User: How can a small protein cover exposed leucines and isoleucines while also satisfying the amides and charges around them? That is the problem at this site on class I hydrophobin 7 from Pleurotus ostreatus, and the binder is an 81-residue minibinder.

Target: SPLQVRTSDKCNTGTVHCCNSMKKSDSADISKIASLLQLDVKGVVGDVGLQCSPLVSLVGGGSKCSGQTVCCDQTKFNGLVNIGCSPINVGL

Starting binder: QVLTVDGIDYRYEILIPRDPKRGHYTVYIAFTFKDKNGKDGFMLVAIRKNGTIRAQSDLPESSSAYKKIIEEAARQFKKLQ

A model of the two together, with the target as the first chain:
């Protein structure tokens, strides 16, 4: 049977998300946010995505993202904070 | 839900932790928006059971939008009581 293109095919690790905002994991902004949410972000590498939703590929097309499309490893607080995010390496 | 201030829409969601401990925040309200330059913005408001408000914001604390967002968050918290 024919293979469907999936959003996971665009990430080497993690899954595709649409995030409203991205911040570096070592930024003061993320330190303050983590403190408010009482999350341990020690040792996290990569970017942190804020207010993200999983981006799924539908048959015959994909979902549109009005924010930033990234690959993220972990989701916290139902997508409020997403950990280990990196740019999608969308080739040709 | 949407709060509009000076022509900019601040979309928000209310998040209630499942198991808040005493002295911890009981309500979070996350605001997302695009600023006047089209750049993505974010503001997280955290409210304790006693009503104390803390926030981290891409908006200056002195801005009208910041103040109106805090007011909206307080209204939403009151409705949950």
């Amino acid at each position: 049977s024919p293979l469907q293109v999936r959003t996971s095919d665009k990430c080497n690790t993690g899954t595709v998300h649409c995030c409203n905002s991205m911040k570096k994991s070592d930024s003061a902004d993320i330190s303050k946010i983590a403190s408010l949410l009482q999350l341990d972000v020690k040792g996290v590498v990569g970017d942190v995505g804020l207010q993200c939703s999983p981006l799924v590929s539908l048959v015959g097309g994909g979902s549109k993202c009005s924010g930033q499309t990234v690959c993220c490893d972990q989701t916290k607080f139902n997508g409020l904070v997403n950990i280990g995010c990196s740019p999608i390496n969308v080739g040709l | 839900q949407v709060l509009t201030v000076d022509g900019i829409d601040y979309r928000y969601e209310i998040l209630i932790p499942r198991d808040p401990k005493r002295g911890h925040y009981t309500v979070y309200i996350a605001f997302t928006f695009k600023d006047k330059n089209g750049k993505d913005g974010f503001m997280l408001v955290a409210i304790r059971k006693n009503g104390t408000i803390r926030a981290q914001s891409d908006l200056p604390e002195s801005s009208s939008a910041y103040k109106k967002i805090i007011e909206e968050a307080a209204r939403q918290f009151k409705k949950l009581q």

Model: Every outcome here rests on scoring the interface of a predicted structure, so neither structures nor outcomes are measured. The binder lays a sheet across the site, with Y28, F42 and L44 covering a hydrophobic patch formed by target I33, L36, L37, L50 and L80. At the rim, binder Q56 hydrogen-bonds to target D29, and binder D58 forms a salt bridge with target K23.

User: Take that as the working design, and compare each variant with the best so far. Do the binder replacements H24L and G41N improve binding?

Model: No, predicted binding declines sharply. Loop residue H24 originally grazes target Q38, and G41 on strand 4 has no steady partner. The variant cannot be placed reliably on the target, so contacts cannot show which replacement is responsible.

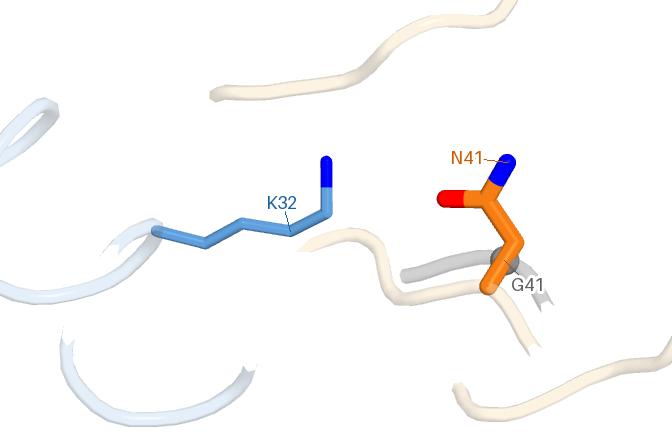
G41N near target K32, with the old binder laid onto the new pose; old side chains are gray, new ones orange and target residues blue. In every panel, a dashed line is a polar contact in that particular model; the text counts only contacts that most of the models share.

User: Does the D40N variant hold the target more tightly?

Model: Seemingly yes, with a large predicted gain, and it becomes the working design. On strand 4, aspartate only brushes target N20 and Q68. Asparagine rests against N20 and hydrogen-bonds to its backbone, plausibly because an amide can donate a hydrogen bond where a carboxylate cannot.

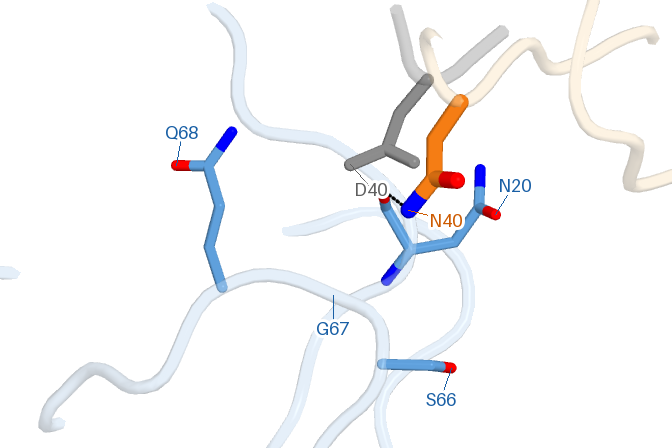
D40N among target N20, S66, G67 and Q68.

User: Classify D58E as affinity-enhancing, affinity-reducing or neutral.

Model: Strongly affinity-reducing, as modelled. Either acid in this loop pairs with target K23 and lies near the like charge of target D29. The extra methylene may shift the fit, since binder G41 loses its backbone hydrogen bond to target N20 and binder A46 leaves target L36.

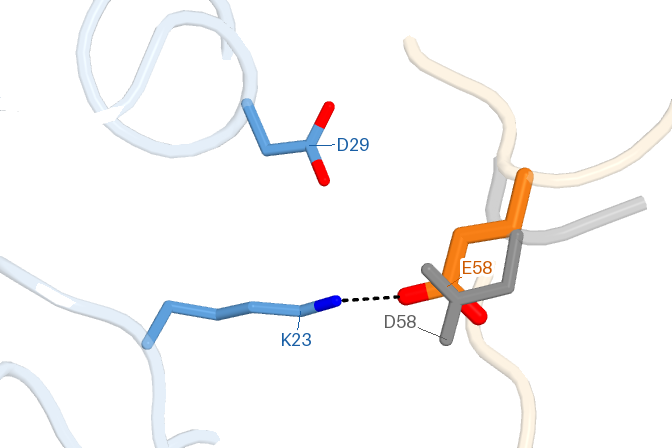
D58E beside target K23 and D29.

User: What happens to binding with H24N?

Model: It is predicted to go down. Asparagine keeps the loop's hydrogen bond to target Q38 but lacks the ring's packing there. Binder Y28 and A46 also stop packing against target L36, so the cost may arise beyond the loop.

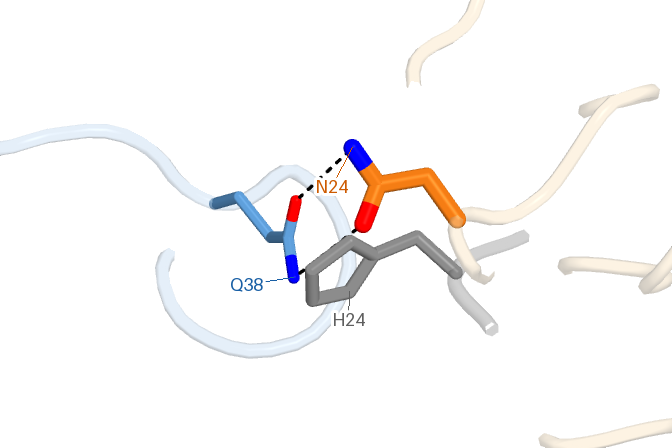
H24N beside target Q38.

User: How would you categorise A55D?

Model: Affinity-enhancing in the prediction, so it is carried forward. Both side chains on strand 5 only skim target K32 and L36. An acid might be attracted to that lysine from a distance, but the contacts do not explain the gain.

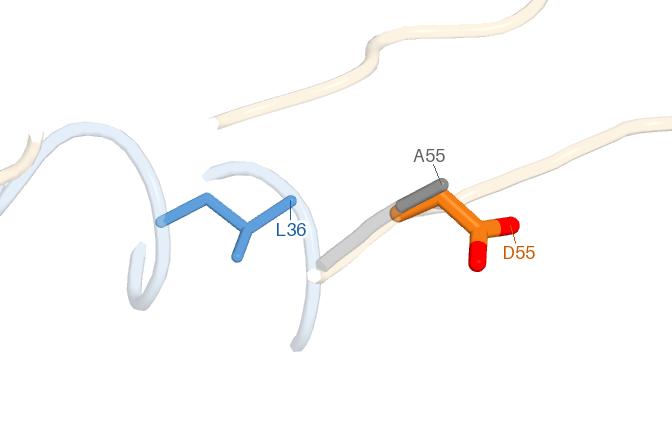
A55D near target L36.

User: Compared with the working design, does Y25L improve binding?

Model: No, predicted binding is on a par, and tyrosine stays. Its ring leans from the loop onto target L36, whereas leucine finds no lasting partner. New contacts, including binder P17 against target F77, may compensate.

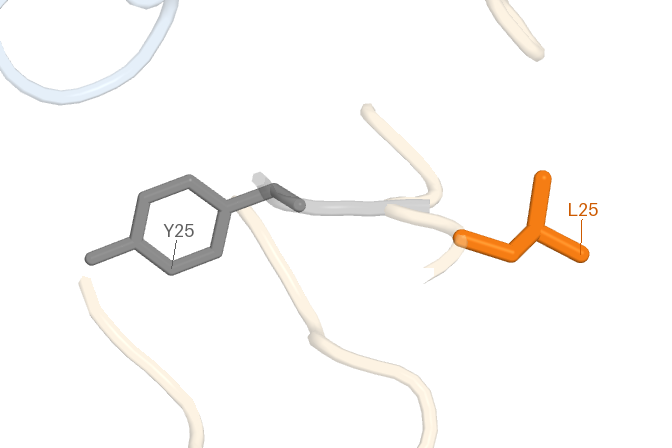
Y25L, with the old binder laid onto the new pose and no target residue close enough to draw.

User: Does N40D with Q56Y grip more tightly?

Model: Seemingly not; the modelled grip loosens. On strand 5, tyrosine keeps glutamine's hydrogen bond to target D29 and adds one to target K23. However, binder positions 40 and 41 lose their hydrogen bonds to target N20. Undoing the favorable D40N is a likely cause, though tyrosine's own effect is not isolated.

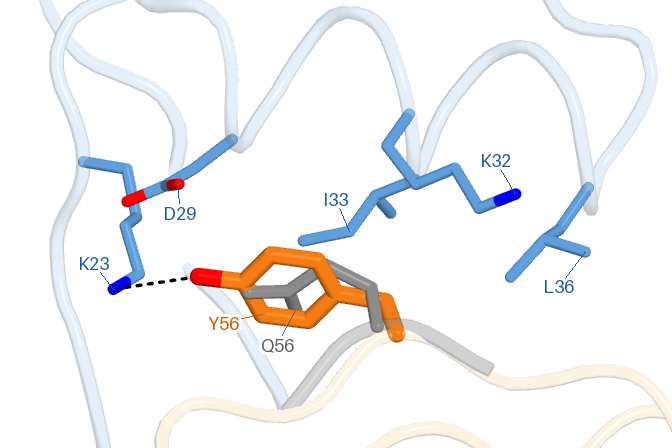
Q56Y among target K23, D29, K32, I33 and L36.

User: Classify the variant carrying E13T and Y28W.

Model: Neutral for predicted affinity, so neither is kept. Threonine on strand 2 hydrogen-bonds to target Q51, which glutamate hardly reaches. Tryptophan on strand 3 preserves tyrosine's hydrogen bond to the target L36 backbone, while trading packing against L36 for target F77.

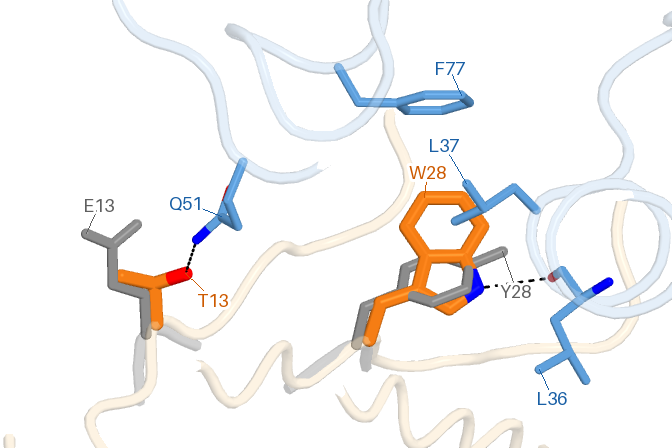
Y28W and E13T with target L36, L37, Q51 and F77.

User: What happens when N40D is paired with Q56H?

Model: Predicted binding drops steeply. Histidine still lies against target D29, K32 and I33 but lacks the hydrogen bond to D29, and binder positions 40 and 41 again lose theirs to target N20. With the same aspartate at 40, tyrosine fares better, perhaps because it keeps polar links to the charged rim.

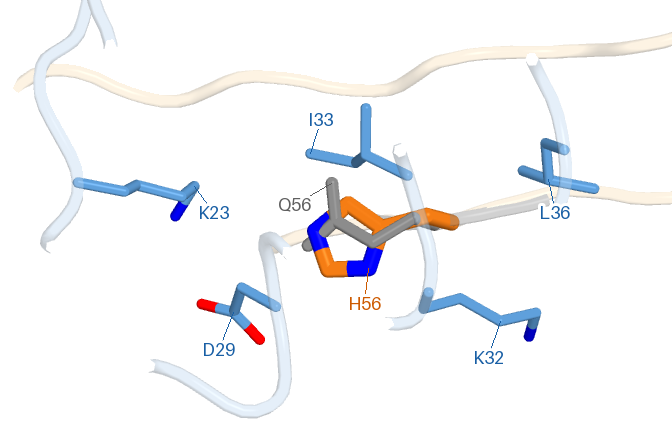
Q56H among target K23, D29, K32, I33 and L36.

User: Categorise E13R together with T32S.

Model: Slightly affinity-enhancing, by prediction, and both join the working design. Where glutamate only grazes target Q51, the longer arginine hydrogen-bonds to it and to the backbone of target N78. On strand 3, serine exchanges threonine's packing against target N20 and Q51 for a hydrogen bond to Q51. Neither replacement can be credited alone.

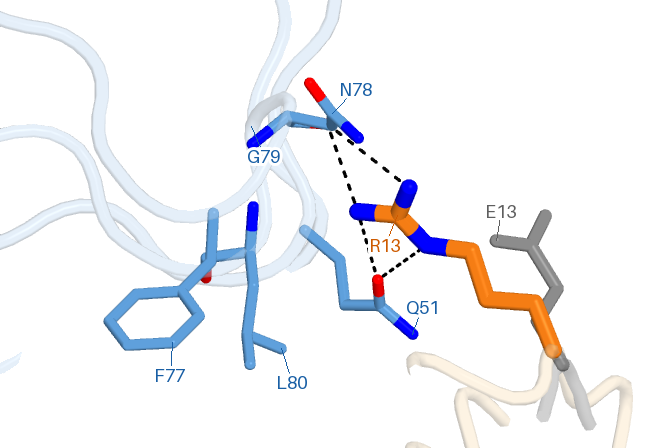
E13R with target Q51, F77, N78, G79 and L80.

User: Is binding improved by A30N with S32N?

Model: No, computed binding declines. On strand 3, binder N30 hydrogen-bonds to target Q51 and meets target L80, both scarcely touched by alanine. Binder position 32 switches its hydrogen bond from target Q51 to N20. Two larger amides may crowd this area, as binder F42 loses its packing against Q51.

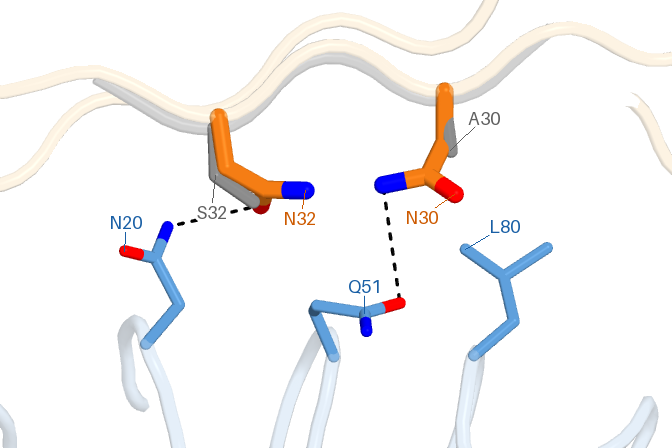
S32N and A30N with target N20, Q51 and L80.

User: Does Q56I hold on more tightly?

Model: Seemingly not; its predicted grip loosens. Isoleucine adds packing against target L36 but cannot hydrogen-bond to target D29. The salt bridge from binder D58 to target K23 also disappears, suggesting that the branched side chain disturbs its neighbors.

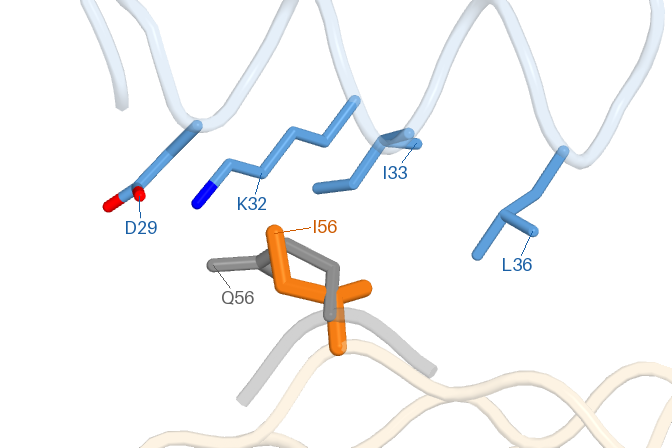
Q56I among target D29, K32, I33 and L36.

User: Is N40H affinity-enhancing, affinity-reducing or neutral?

Model: Neutral, as computed, so asparagine stays. Histidine retains the hydrogen bond to the target N20 backbone and adds others to that residue's side chain and the target S66 backbone. Binder H24 meanwhile lets go of target Q38. Either hydrogen-bond donor appears to serve at position 40.

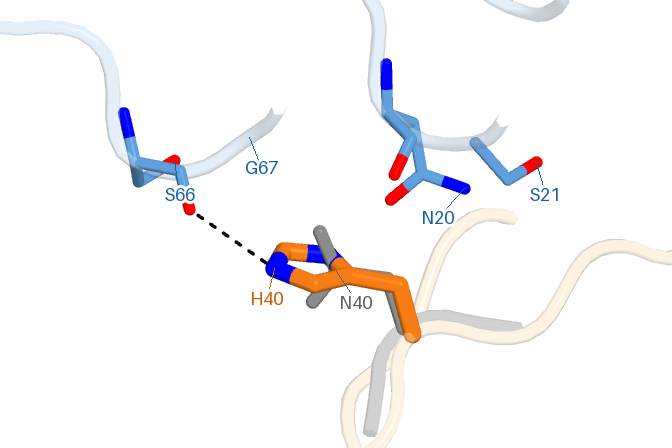
N40H with target N20, S21, S66 and G67.

User: What happens to binding with Q56A?

Model: It is expected to dip slightly. Alanine still touches target K32 and I33 but gives up target D29. Isoleucine loses the same hydrogen bond at greater cost, so shape probably matters here as well as polarity.

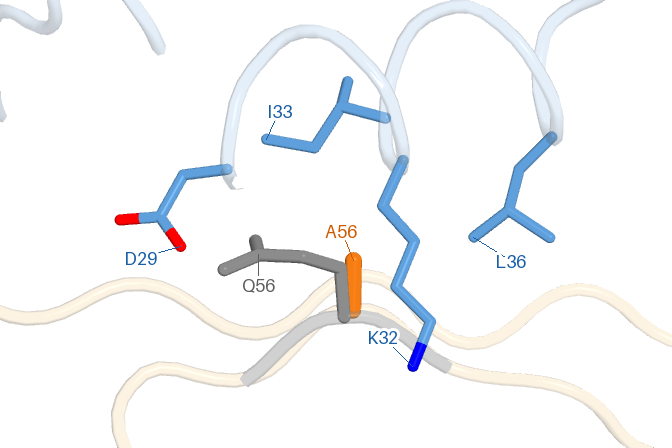
Q56A among target D29, K32, I33 and L36.

User: Categorise R54V with D55V.

Model: Strongly affinity-reducing in the model. Both original residues on strand 5 merely brush target L36. Binder V54 now sits against it and the V55 backbone hydrogen-bonds to target K32, but binder Q56 loses its bond to target D29, and binder H24 leaves target Q38. Removing the favorable aspartate may contribute, though the two effects are not separated.

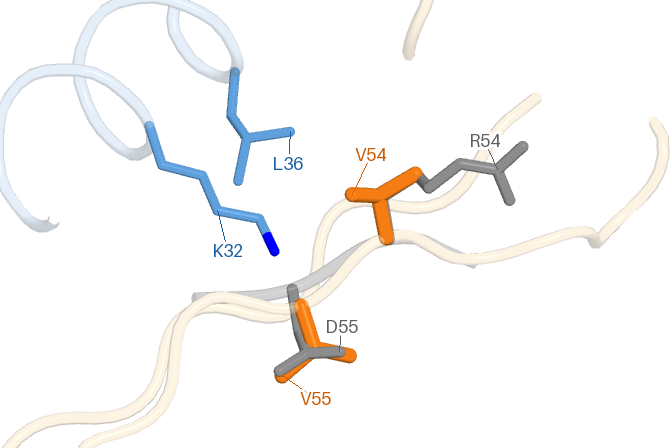
R54V and D55V near target K32 and L36.

User: Does H24E with Q56D improve on the working design?

Model: No, predicted binding declines greatly. The original residues hydrogen-bond to target Q38 and D29, respectively, while the variant has no dependable bound arrangement. Repulsion between binder D56 and target D29 is plausible, but there are no contacts to confirm it.

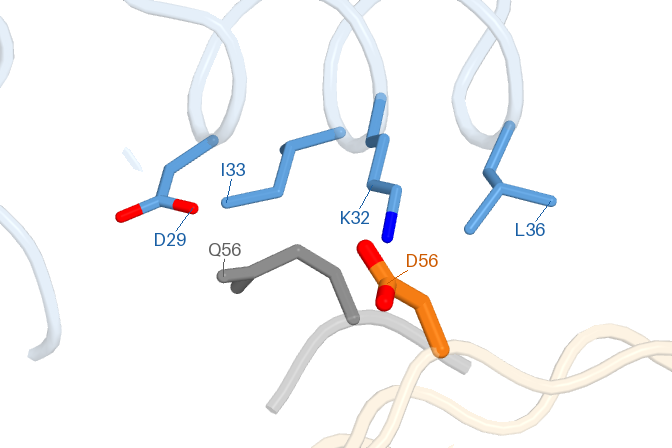
Q56D with target D29, K32, I33 and L36.

User: Does F31L with N40H tighten the hold?

Model: Seemingly not; the computed hold weakens. Histidine bonds to target N20 and S66, though without asparagine's link to the N20 backbone. Since N40H alone is neutral, the comparison points to F31L. Both residues at this strand 3 position hardly meet target Q51, so phenylalanine may instead support the binder's own fold.

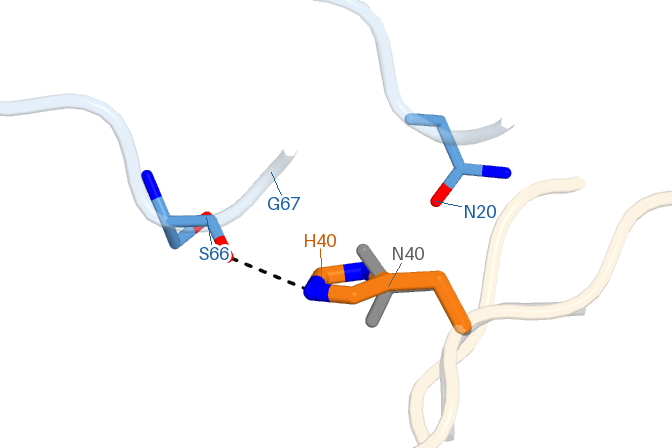
N40H with target N20, S66 and G67.

User: Classify Y28F combined with A30M.

Model: Strongly affinity-reducing, according to the prediction. Phenylalanine still covers target L36 and L37 but lacks the hydroxyl that bonds to the L36 backbone. Methionine presses against target L50, Q51 and L80 more than alanine does, while binder R13 and S32 lose their hydrogen bonds to Q51. The missing hydroxyl, crowding or both could be responsible.

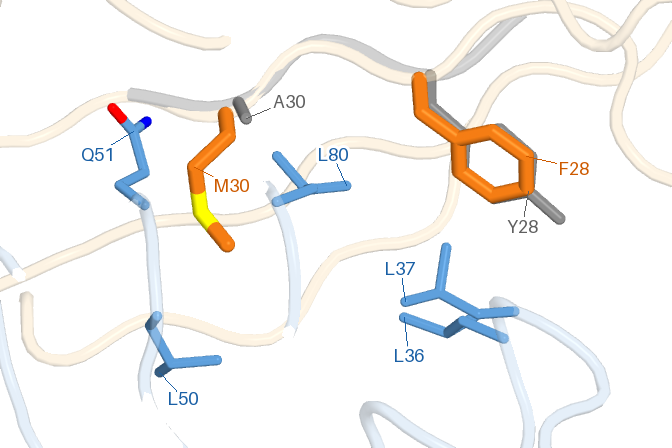
Y28F and A30M with target L36, L37, L50, Q51 and L80.

User: Which design ranks highest overall?

Model: The one carrying E13R, T32S, D40N and A55D. Its predicted binding is far better than that of the starting binder, and its interface is modelled with confidence.

Final binder: QVLTVDGIDYRYRILIPRDPKRGHYTVYIAFSFKDKNGKNGFMLVAIRKNGTIRDQSDLPESSSAYKKIIEEAARQFKKLQ

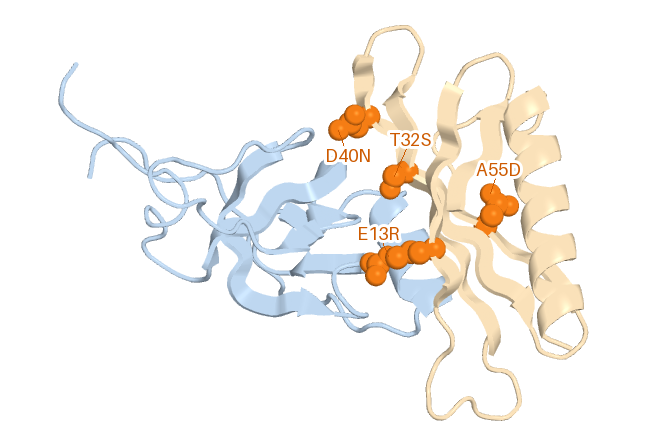
The whole final complex, with the target pale blue, the binder pale orange and side chains that differ from the start as orange spheres.

User: What does this target want from a binder?

Model: The predictions favor a hydrophobic center ringed by well-fitted polar groups. Binder Y28, F42, L44 and A46 cover the target's leucine-rich patch, and position 28 appears to suit an aromatic that can also donate a hydrogen bond to the target L36 backbone.

At the rim, they favor asparagine or histidine at binder position 40 facing target N20, glutamine at 56 facing target D29, and the shorter acid, aspartate, at 58 facing target K23. Binder R13 and S32 together offer a small predicted gain around target Q51. Histidine at 24, phenylalanine at 31 and aspartate at 55 are also preferred, for less evident reasons.

They disfavor aspartate at 40, isoleucine at 56 and glutamate at 58. Larger residues at 30 or 41, an acid at 56 and valines at 54 and 55 also look risky, although that evidence comes only from paired replacements. Added packing tends to rank poorly when it comes at the expense of the rim's polar links.